Q: The target is a carbohydrate-binding domain-containing protein from Armatimonas: MPLIQGWQSEPTGLPAFAQLAWHDGRVWALGTLTDADVFNDATEDNQNTWEMGDVFEVFVRRSDSDAYTEAHVTPNGVRLHLRFPDRATIALARGGQLDGDTLKHDPSEIIARAWRTDEGWVGLLGVPVDAAPGDKIRVSVCRYDAHRDAEPDVASTSNHAECDFHRPDDWPEYTIPG

The starting design is a 78-residue minibinder: DDDEDIVEKILSAFLRIFRSVFERLEESDDDDEFDRLAYGLSEYVDDDGLTIVLLPLFRFRDREDRERFREFFRDFFR

In silico complex, binder last:
């Protein structure tokens, strides 16, 4: 399925391509991303990367779980690792009822690489998931194409009904092979 | 770095599959066939049994979009 820009039924923005794989207890995602101005100002793991520039992102959960993981890599290799214990948590954080920094987890658990290309950049994420062959998981792959003086262009492999990546029922389901 | 071996394995598999898809897209001269290759959900198994799900990127609205995508692939594999 193509990366669809956010909550729209048709993809827009610059070409982007994602691949998913399962290996050794991790969901692996590769994003090959066209991007006219590749940047992210983050300098330390677990900074609020989505506010600072371009991002490649994975959301993953077991299909039978409300808890989910959000992971980022920036073009300069900075990682973000967030864990949400249930579906209500993001609303509490957005409403100021929960400090979002409490959702940050050890970034070294996320394997991440990134490099520049002539037309943009590539991001690689390896995200641990407590699941086994035959289990069902839901995965969304997303990107931010940031602009220095405008709102970012966002895209997702999920067909979201609203402008919000945090919609776990929208994420495509996969059966872990093996 | 302990992770480097697993990263090299995974990355090699992803790039081999991506190149294979590009070669098929380059051979296609039919817009409908191009769309099926680009938007089709595909499972690939590499030589080591790794299953890769290819996630299509971008809905091509017209011929210009398709040509931009072909140029992207050519530049990526240059």
């Amino acid at each position: 399925m193509p990366l669809i820009q956010g909550w729209q039924s048709e993809p827009t923005g610059l070409p982007a391509f994602a691949q998913l794989a399962w290996h050794d207890g991790r969901v692996w995602a590769l994003g090959t991303l066209t991007d006219a101005d590749v940047f992210n100002d983050a300098t330390e793991d677990n900074q609020n990367t989505w506010e600072m520039g371009d991002v490649f992102e994975v959301f993953v959960r077991r299909s039978d779980s409300d808890a989910y993981t959000e992971a980022h890599v920036t073009p300069n290799g900075v990682r973000l690792h967030l864990r949400f214990p249930d579906r209500a948590t993001i609303a509490l954080a957005r409403g100021g009822q929960l400090d979002g920094d409490t959702l940050k987890h050890d970034p070294s658990e996320i394997i991440a690489r990134a490099w520049r290309t002539d037309e943009g950049w590539v991001g690689l994420l390896g995200v641990p998931v407590d699941a086994a062959p035959g289990d069902k998981i839901r995965v969304s792959v997303c990107r931010y194409d940031a602009h220095r003086d405008a709102e970012p262009d966002v895209a997702s492999t999920s067909n979201h009904a609203e402008c919000d990546f945090h919609r776990p029922d929208d994420w495509p389901e996969y059966t872990i092979p093996g | 770095d302990d992770d480097e071996d697993i990263v090299e394995k995974i990355l090699s598999a992803f790039l081999r599959i991506f190149r294979s898809v590009f070669e098929r897209l380059e051979e296609s001269d039919d817009d409908d066939e191009f769309d099926r290759l680009a938007y089709g959900l595909s499972e690939y198994v590499d030589d080591d049994g790794l299953t890769i799900v290819l996630l299509p990127l971008f809905r091509f609205r017209d011929r210009e979009d398709r040509e931009r995508f072909r140029e992207f692939f050519r530049d990526f594999f240059r």

How does it sit on the target?

A: All structures and binding effects here are predictions, not experimental findings. The binder's first helix lies across a target sheet, with binder Phe14 among target Gln19, Ala21, Trp28, Leu30 and Leu124. Its second strand pairs with a target strand, binder Val53 and Leu55 making backbone hydrogen bonds to target Leu20 and Ala18. The following loop meets target Pro15 to Phe17, and the third helix reaches across target Phe17 and Thr32.

Q: Besides its backbone bond, binder Val53 touches target Tyr174. In what direction, if any, would Val53→Gln move binding?

A: Predicted binding stays put. Glutamine loses the Tyr174 contact but keeps the backbone bond to Leu20, which may matter more here. The starting design is retained.

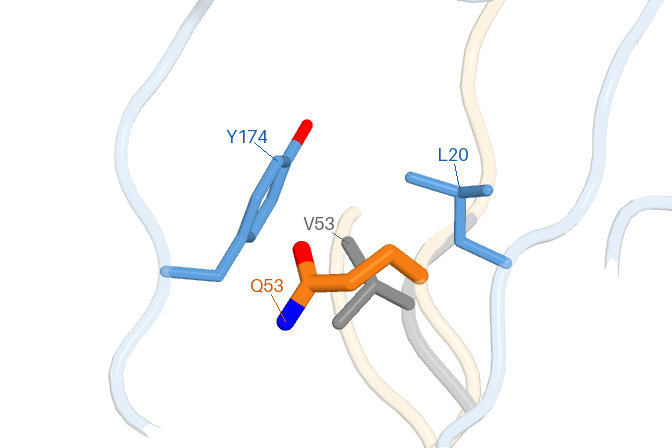
Val53→Gln beside target Leu20 and Tyr174, with the old side chain gray, the new one orange and target residues blue. Only one of the repeated predictions is pictured each time, with dashes for its possible hydrogen bonds; the text follows the consensus of the predictions, so the two can differ.

Q: Binder Leu11 rests on target Trp115, Phe14 hydrogen-bonds through its backbone to target Gln19, and loop residue Arg59 grazes target Ser9. Is Leu11→Phe + Phe14→Trp + Arg59→Lys likely to hurt the interaction?

A: Yes, it is predicted to hurt, and is dropped. Phe11 adds target Leu30 and Leu124, but Trp14 loses the Gln19 bond and target Leu20 and Ala29, while Lys59 has no lasting contact. The binder shifts, perhaps because the larger rings crowd the same patch.

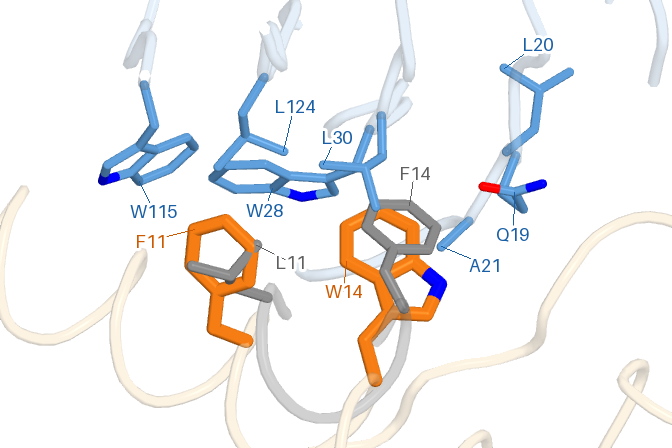
Phe14→Trp + Leu11→Phe among target Gln19, Trp28, Leu30, Trp115 and Leu124.

Q: Binder Phe18 and Leu54 both touch target Phe17 and Gln19, Phe18 also meets target Thr32, and binder Phe58 lies on target Pro15. What follows from Phe18→Tyr + Leu54→Val + Phe58→Glu?

A: Nothing, as far as predicted binding goes, so the mutant is not kept. Tyr18 and Val54 lose Phe17, but Tyr18 gains target Leu30, and Glu58 runs along target Gly13 to Ala16, bonding backbone to backbone with Ala16. Gains and losses may cancel.

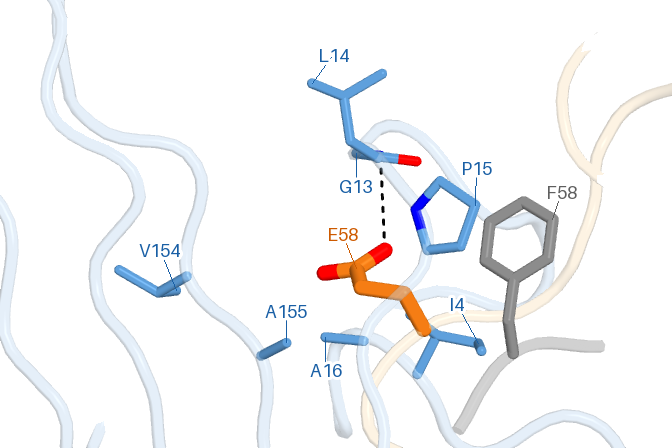
Phe58→Glu beside target Gly13, Leu14, Pro15 and Ala16.

Q: Glu4, early in the binder's first helix, forms a salt bridge with target Arg113. Is the binder worse after Glu4→Asn?

A: No, it is expected to bind about the same. Asn4 hydrogen-bonds to Arg113, suggesting that a neutral polar partner is enough. Glu4 stays.

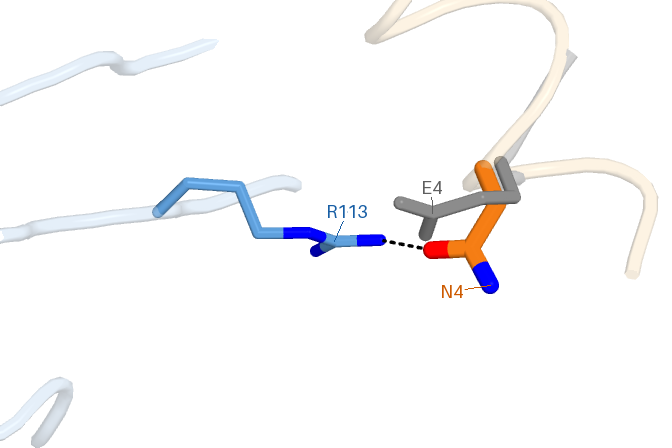
Glu4→Asn beside target Arg113.

Q: Binder Val7 leans on target Arg113, while binder Lys9 and Pro56 only brush target His23 and Phe17, respectively. How does Val7→Gln + Lys9→Tyr + Pro56→Trp affect recognition?

A: Predicted recognition suffers greatly, and the mutant is discarded. It cannot be placed reliably, so there are no new contacts to explain why. A polar group on the helix's packing face or a bulky ring in the strand could be responsible.

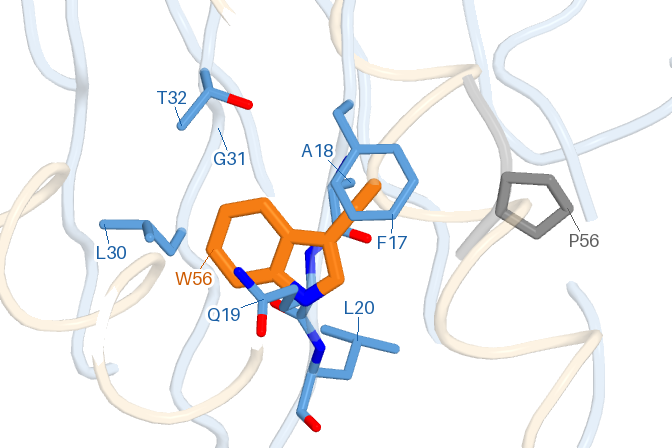
Pro56→Trp, laid onto the earlier pose, near target Phe17, Ala18, Gln19 and Thr32.

Q: Binder Ile6 touches target His23 and Trp28, Tyr39 in the second helix has no stable target contact, and Val53 sits against target Tyr174. Good or bad for binding: Ile6→Val + Tyr39→Asn + Val53→Ile?

A: Good, by prediction, and this becomes the best design so far. Val6 keeps only Trp28, Asn39 stays out of contact, and Ile53 retains Tyr174 and the backbone bond. Elsewhere, binder Leu37 gains target Phe17, binder Ile52 gains target Gln19, and binder Leu50 moves from target His23 to Ala21. The interface may settle more snugly, though no single mutation can be credited.

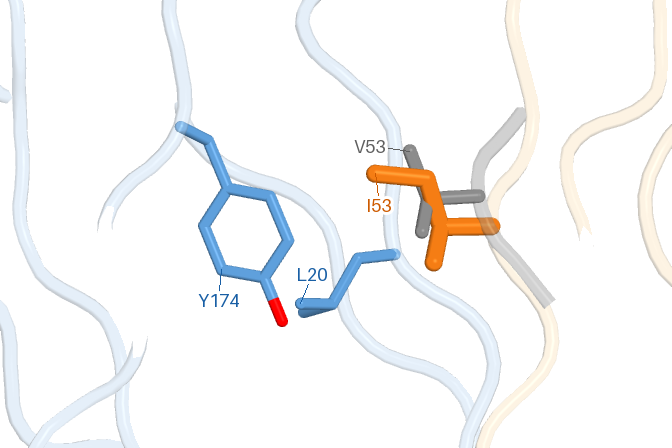
Val53→Ile beside target Leu20 and Tyr174.

Q: In that design, binder strand residue Ile52 lies against target Gln19. Which way, if any, would Ile52→Gly move binding?

A: Downward, in the prediction, so Ile52 stays. Gly52 makes no lasting contact, the binder shifts, and its Phe14 loses the hydrogen bond to Gln19. Glycine removes a packing side chain and probably loosens the strand too.

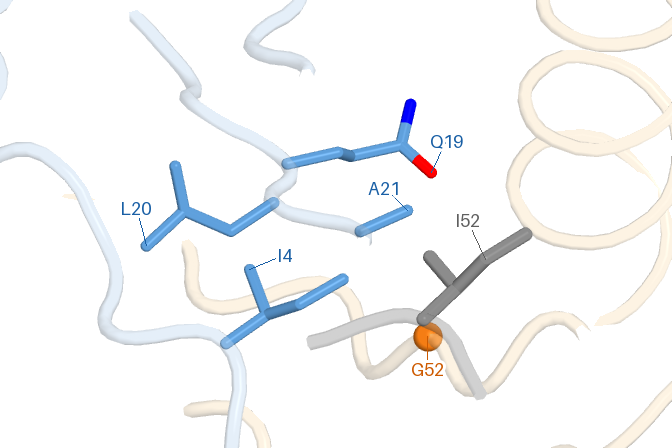
Ile52→Gly near target Ile4, Gln19, Leu20 and Ala21.

Q: Ile10, in the binder's first helix, nestles against target His23 and Trp28. Is Ile10→Glu likely to hurt?

A: Yes, the predicted harm is large, and Ile10 is kept. No dependable bound arrangement emerges. Burying a carboxylate against these rings would mean stripping away its water, a likely reason that a hydrophobic side chain suits the spot.

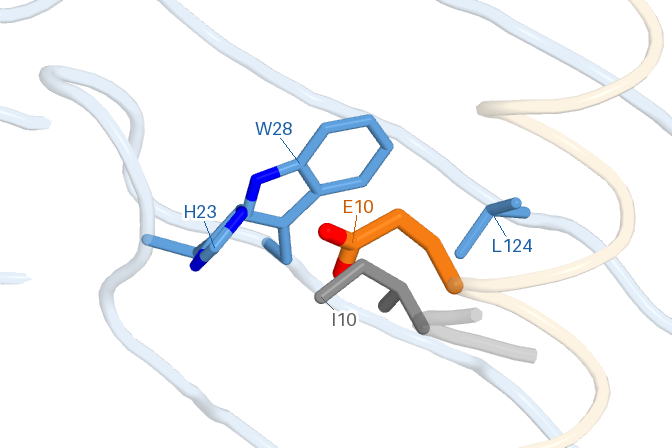
Ile10→Glu, laid onto the earlier pose, near target His23, Trp28 and Leu124.

Q: Binder Phe14 fills the patch around target Trp28. Binder Leu57 now bonds to the backbone of target Ala16 and touches target Ala16 to Ala18 and Ala155 to Thr157. Binder Phe76 meets target Thr32, Thr117 and Val122. What verdict describes binding after Phe14→Glu + Leu57→Met + Phe76→Trp?

A: Decline, as modelled, so none is carried forward. Glu14 keeps only target Gln19 and Leu30, Met57 loses the backbone bond and touches only Phe17 and Ala18, and Trp76 keeps the old partners. Thinner packing at positions 14 and 57 is a plausible cause.

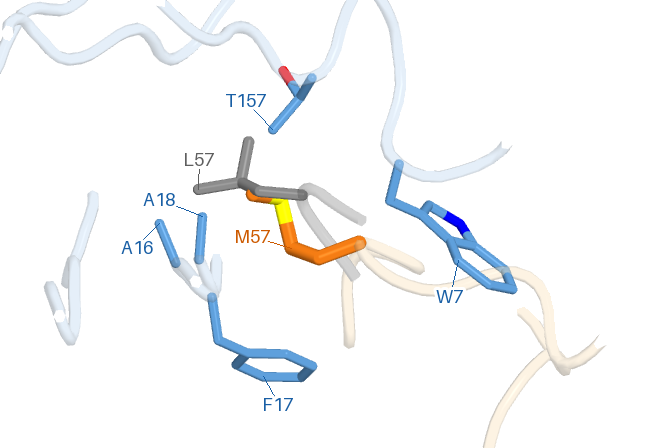
Leu57→Met near target Ala16, Phe17, Ala18 and Thr157, with the old binder laid onto the new pose.

Q: Phe69, in the binder's third helix, touches target Phe17. Is Phe69→Val good or bad for binding?

A: Good, with a large predicted gain, making this the best design so far. Val69 still touches Phe17, binder Phe73 now joins it, and binder Arg68 hydrogen-bonds to the backbone of target Gly13. Although binder Phe18 loses target Gln19 and binder Leu57 loses target Ala155, the smaller side chain may let the helix fit more closely.

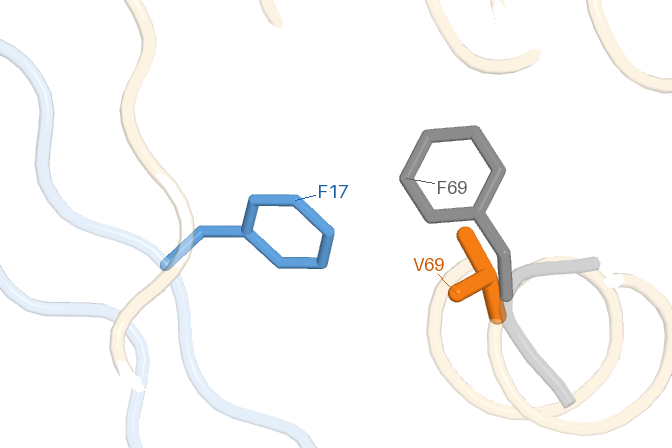
Phe69→Val beside target Phe17.

Q: With Val69 in place, binder strand residue Leu54 contacts target Phe17 and Gln19. What does Leu54→Thr do to recognition?

A: Computed recognition suffers badly, so Leu54 stays. Thr54 loses Phe17, binder Ile52 loses Gln19, and binder Phe58 loses target Ala16. Valine here also lost Phe17 without an overall penalty, so threonine's polarity may matter more than its size, although valine came with other mutations in an earlier design.

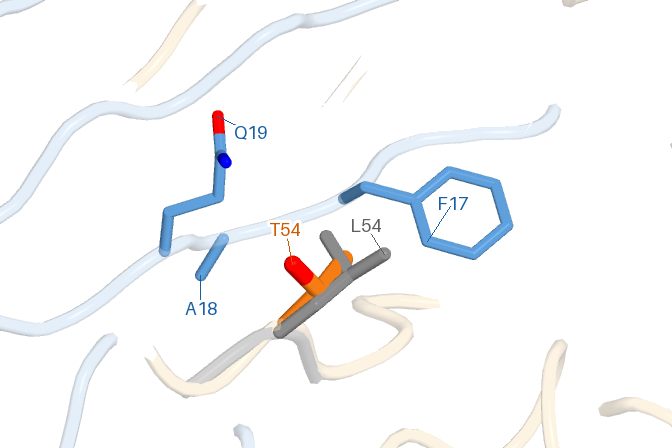
Leu54→Thr beside target Phe17, Ala18 and Gln19.

Q: Binder loop residue Arg61 has no regular partner on the target. Is the Arg61→Asp mutant a worse binder than the best design so far?

A: No, predicted binding is about the same, and the mutation is not adopted. Asp61 has no regular partner either, which probably explains why reversing the charge matters little.

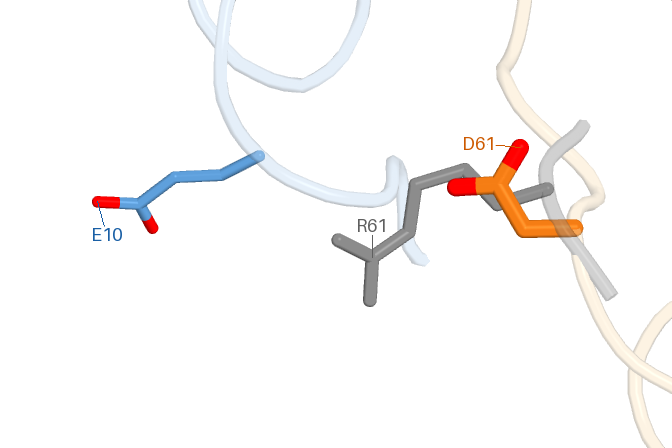
Arg61→Asp shown with target Glu10.

Q: Along the binder's first helix, Phe14 covers the sheet, Ile17 skims target Gln19, and Phe18 touches target Phe17 and Thr32. Where would Phe14→Met + Ile17→Phe + Phe18→Tyr move binding?

A: Downward, by prediction, and the mutant is set aside. The new ring at binder position 17 lies on Gln19 and Tyr18 hydrogen-bonds to Thr32, but Met14 loses target Leu20, Ala21, Ala29 and Leu124. Flexible methionine may be a poor substitute for a flat ring, though its effect is not isolated.

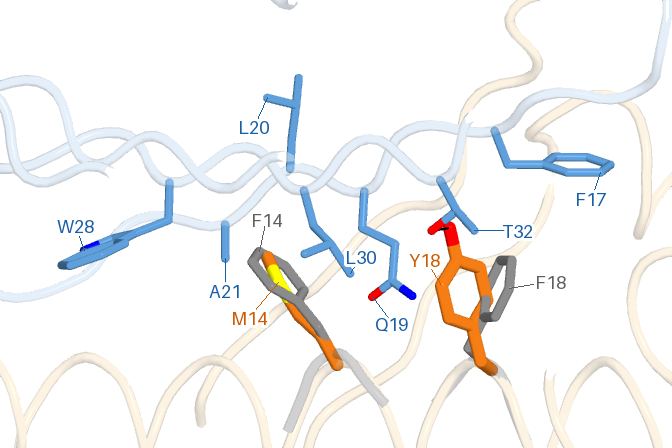
Phe14→Met + Phe18→Tyr among target Phe17, Gln19, Trp28, Leu30 and Thr32.

Q: Binder Ile10 and Phe14 both press on target Trp28, and binder Phe58 now spans target Leu14 to Phe17. How does recognition fare with Ile10→Pro + Phe14→Ala + Phe58→Asp?

A: It is predicted to suffer severely, and nothing is kept. The binder sits differently, with Pro10 on target Trp28 and Ile111, Ala14 on Trp28 alone, and Asp58 without a stable contact. Proline may disturb the helix while losing both rings removes much hydrophobic surface.

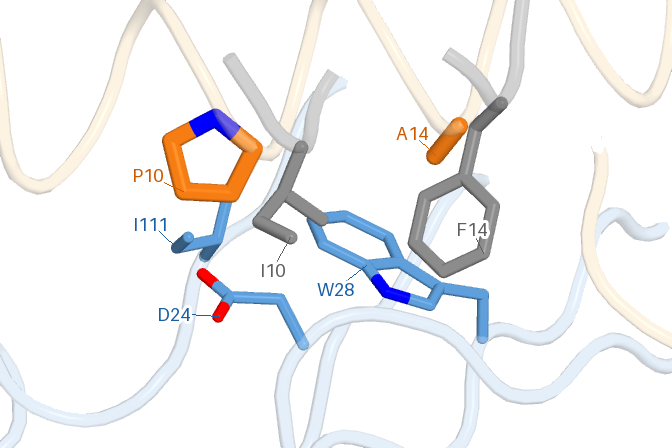
Phe14→Ala + Ile10→Pro near target Asp24, Trp28 and Ile111, with the old binder laid onto the new pose.

Q: Binder Phe18 touches target Phe17 and Thr32, binder Thr51 grazes target Leu20 to Trp22 and Pro177, and binder Asp75 lies against the like-charged target Glu119. A verdict on Phe18→Leu + Thr51→Pro + Asp75→Asn?

A: Decline is the prediction, so these are dropped. Leu18 keeps only Thr32, Pro51 rests on Pro177, and Asn75 touches Glu119 without the repulsion. Lost aromatic packing or a proline in the strand may outweigh that relief.

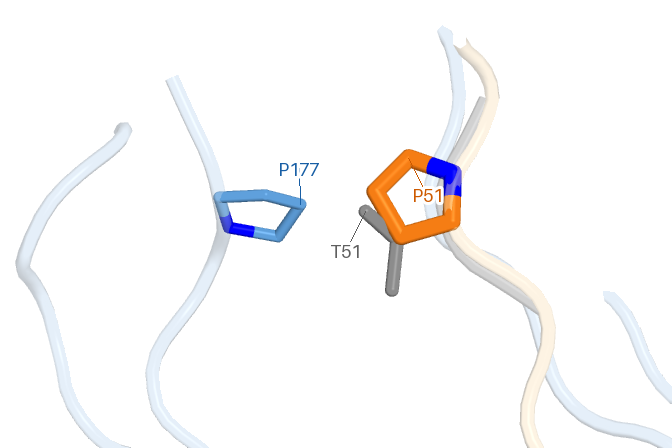
Thr51→Pro beside target Pro177.

Q: Binder Val7 now touches target Trp28 and Arg113, Phe58 lies along target Leu14 to Phe17, and Arg61 has no settled contact. Does Val7→Gln + Phe58→Val + Arg61→Tyr make a worse binder?

A: Yes, it is expected to bind far worse, and is discarded. Its placement is too uncertain to read contacts from. Both mutants containing Val7→Gln behave this way, which casts suspicion on that mutation without isolating it.

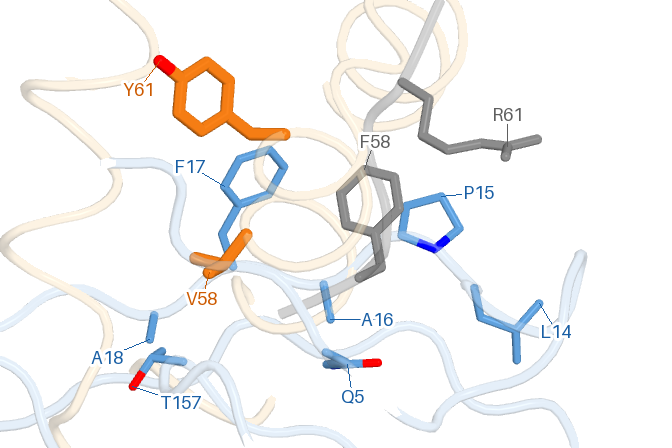
Phe58→Val + Arg61→Tyr, laid onto the earlier pose, near target Leu14, Pro15, Ala16 and Phe17.

Q: Binder Leu55 pairs with the backbone of target Ala18 and touches target Leu20 and Thr157. What is the effect of Leu55→Ala on recognition?

A: Modelled recognition suffers, so Leu55 stays. Ala55 keeps the backbone bond but reaches neither Leu20 nor Thr157, suggesting that this position needs side-chain packing as well as strand pairing.

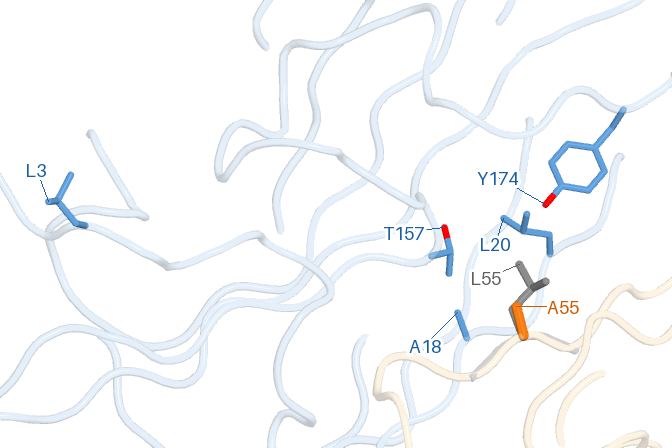
Leu55→Ala near target Ala18, Leu20, Thr157 and Tyr174.

Q: Which design is best overall?

A: The one carrying Ile6→Val + Tyr39→Asn + Val53→Ile + Phe69→Val: DDDEDVVEKILSAFLRIFRSVFERLEESDDDDEFDRLANGLSEYVDDDGLTIILLPLFRFRDREDRERVREFFRDFFR

It is predicted to bind far better than the starting design, and its interface is modelled with confidence.

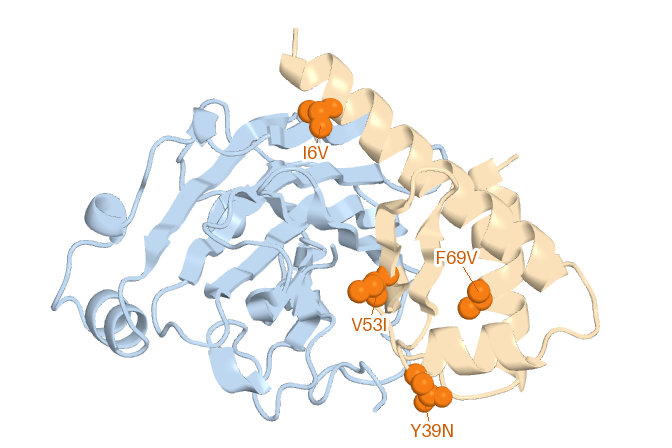
The final complex, with the target pale blue, the binder pale orange and side chains that differ from the start as orange spheres.

Q: What does this target want from a binder?

A: The predictions favor a hydrophobic helix face over target Trp28 and Leu30. The clearest case is binder Ile10, while combined mutants point to a small nonpolar residue at 7, phenylalanine at 14 and an aromatic at 18. They also favor a strand paired with target Ala18 and Leu20 that carries substantial aliphatic side chains, as in binder Ile52, Leu54 and Leu55, followed by a loop hugging target Pro15 to Phe17. At binder position 69, valine is favored over phenylalanine, apparently leaving neighbors room to close around target Phe17.

They argue against a negative charge at binder position 10, glycine at 52, threonine at 54, alanine at 55 and, less certainly, glutamine at 7 or replacing Phe14. The charges at binder positions 4 and 61 appear to matter little.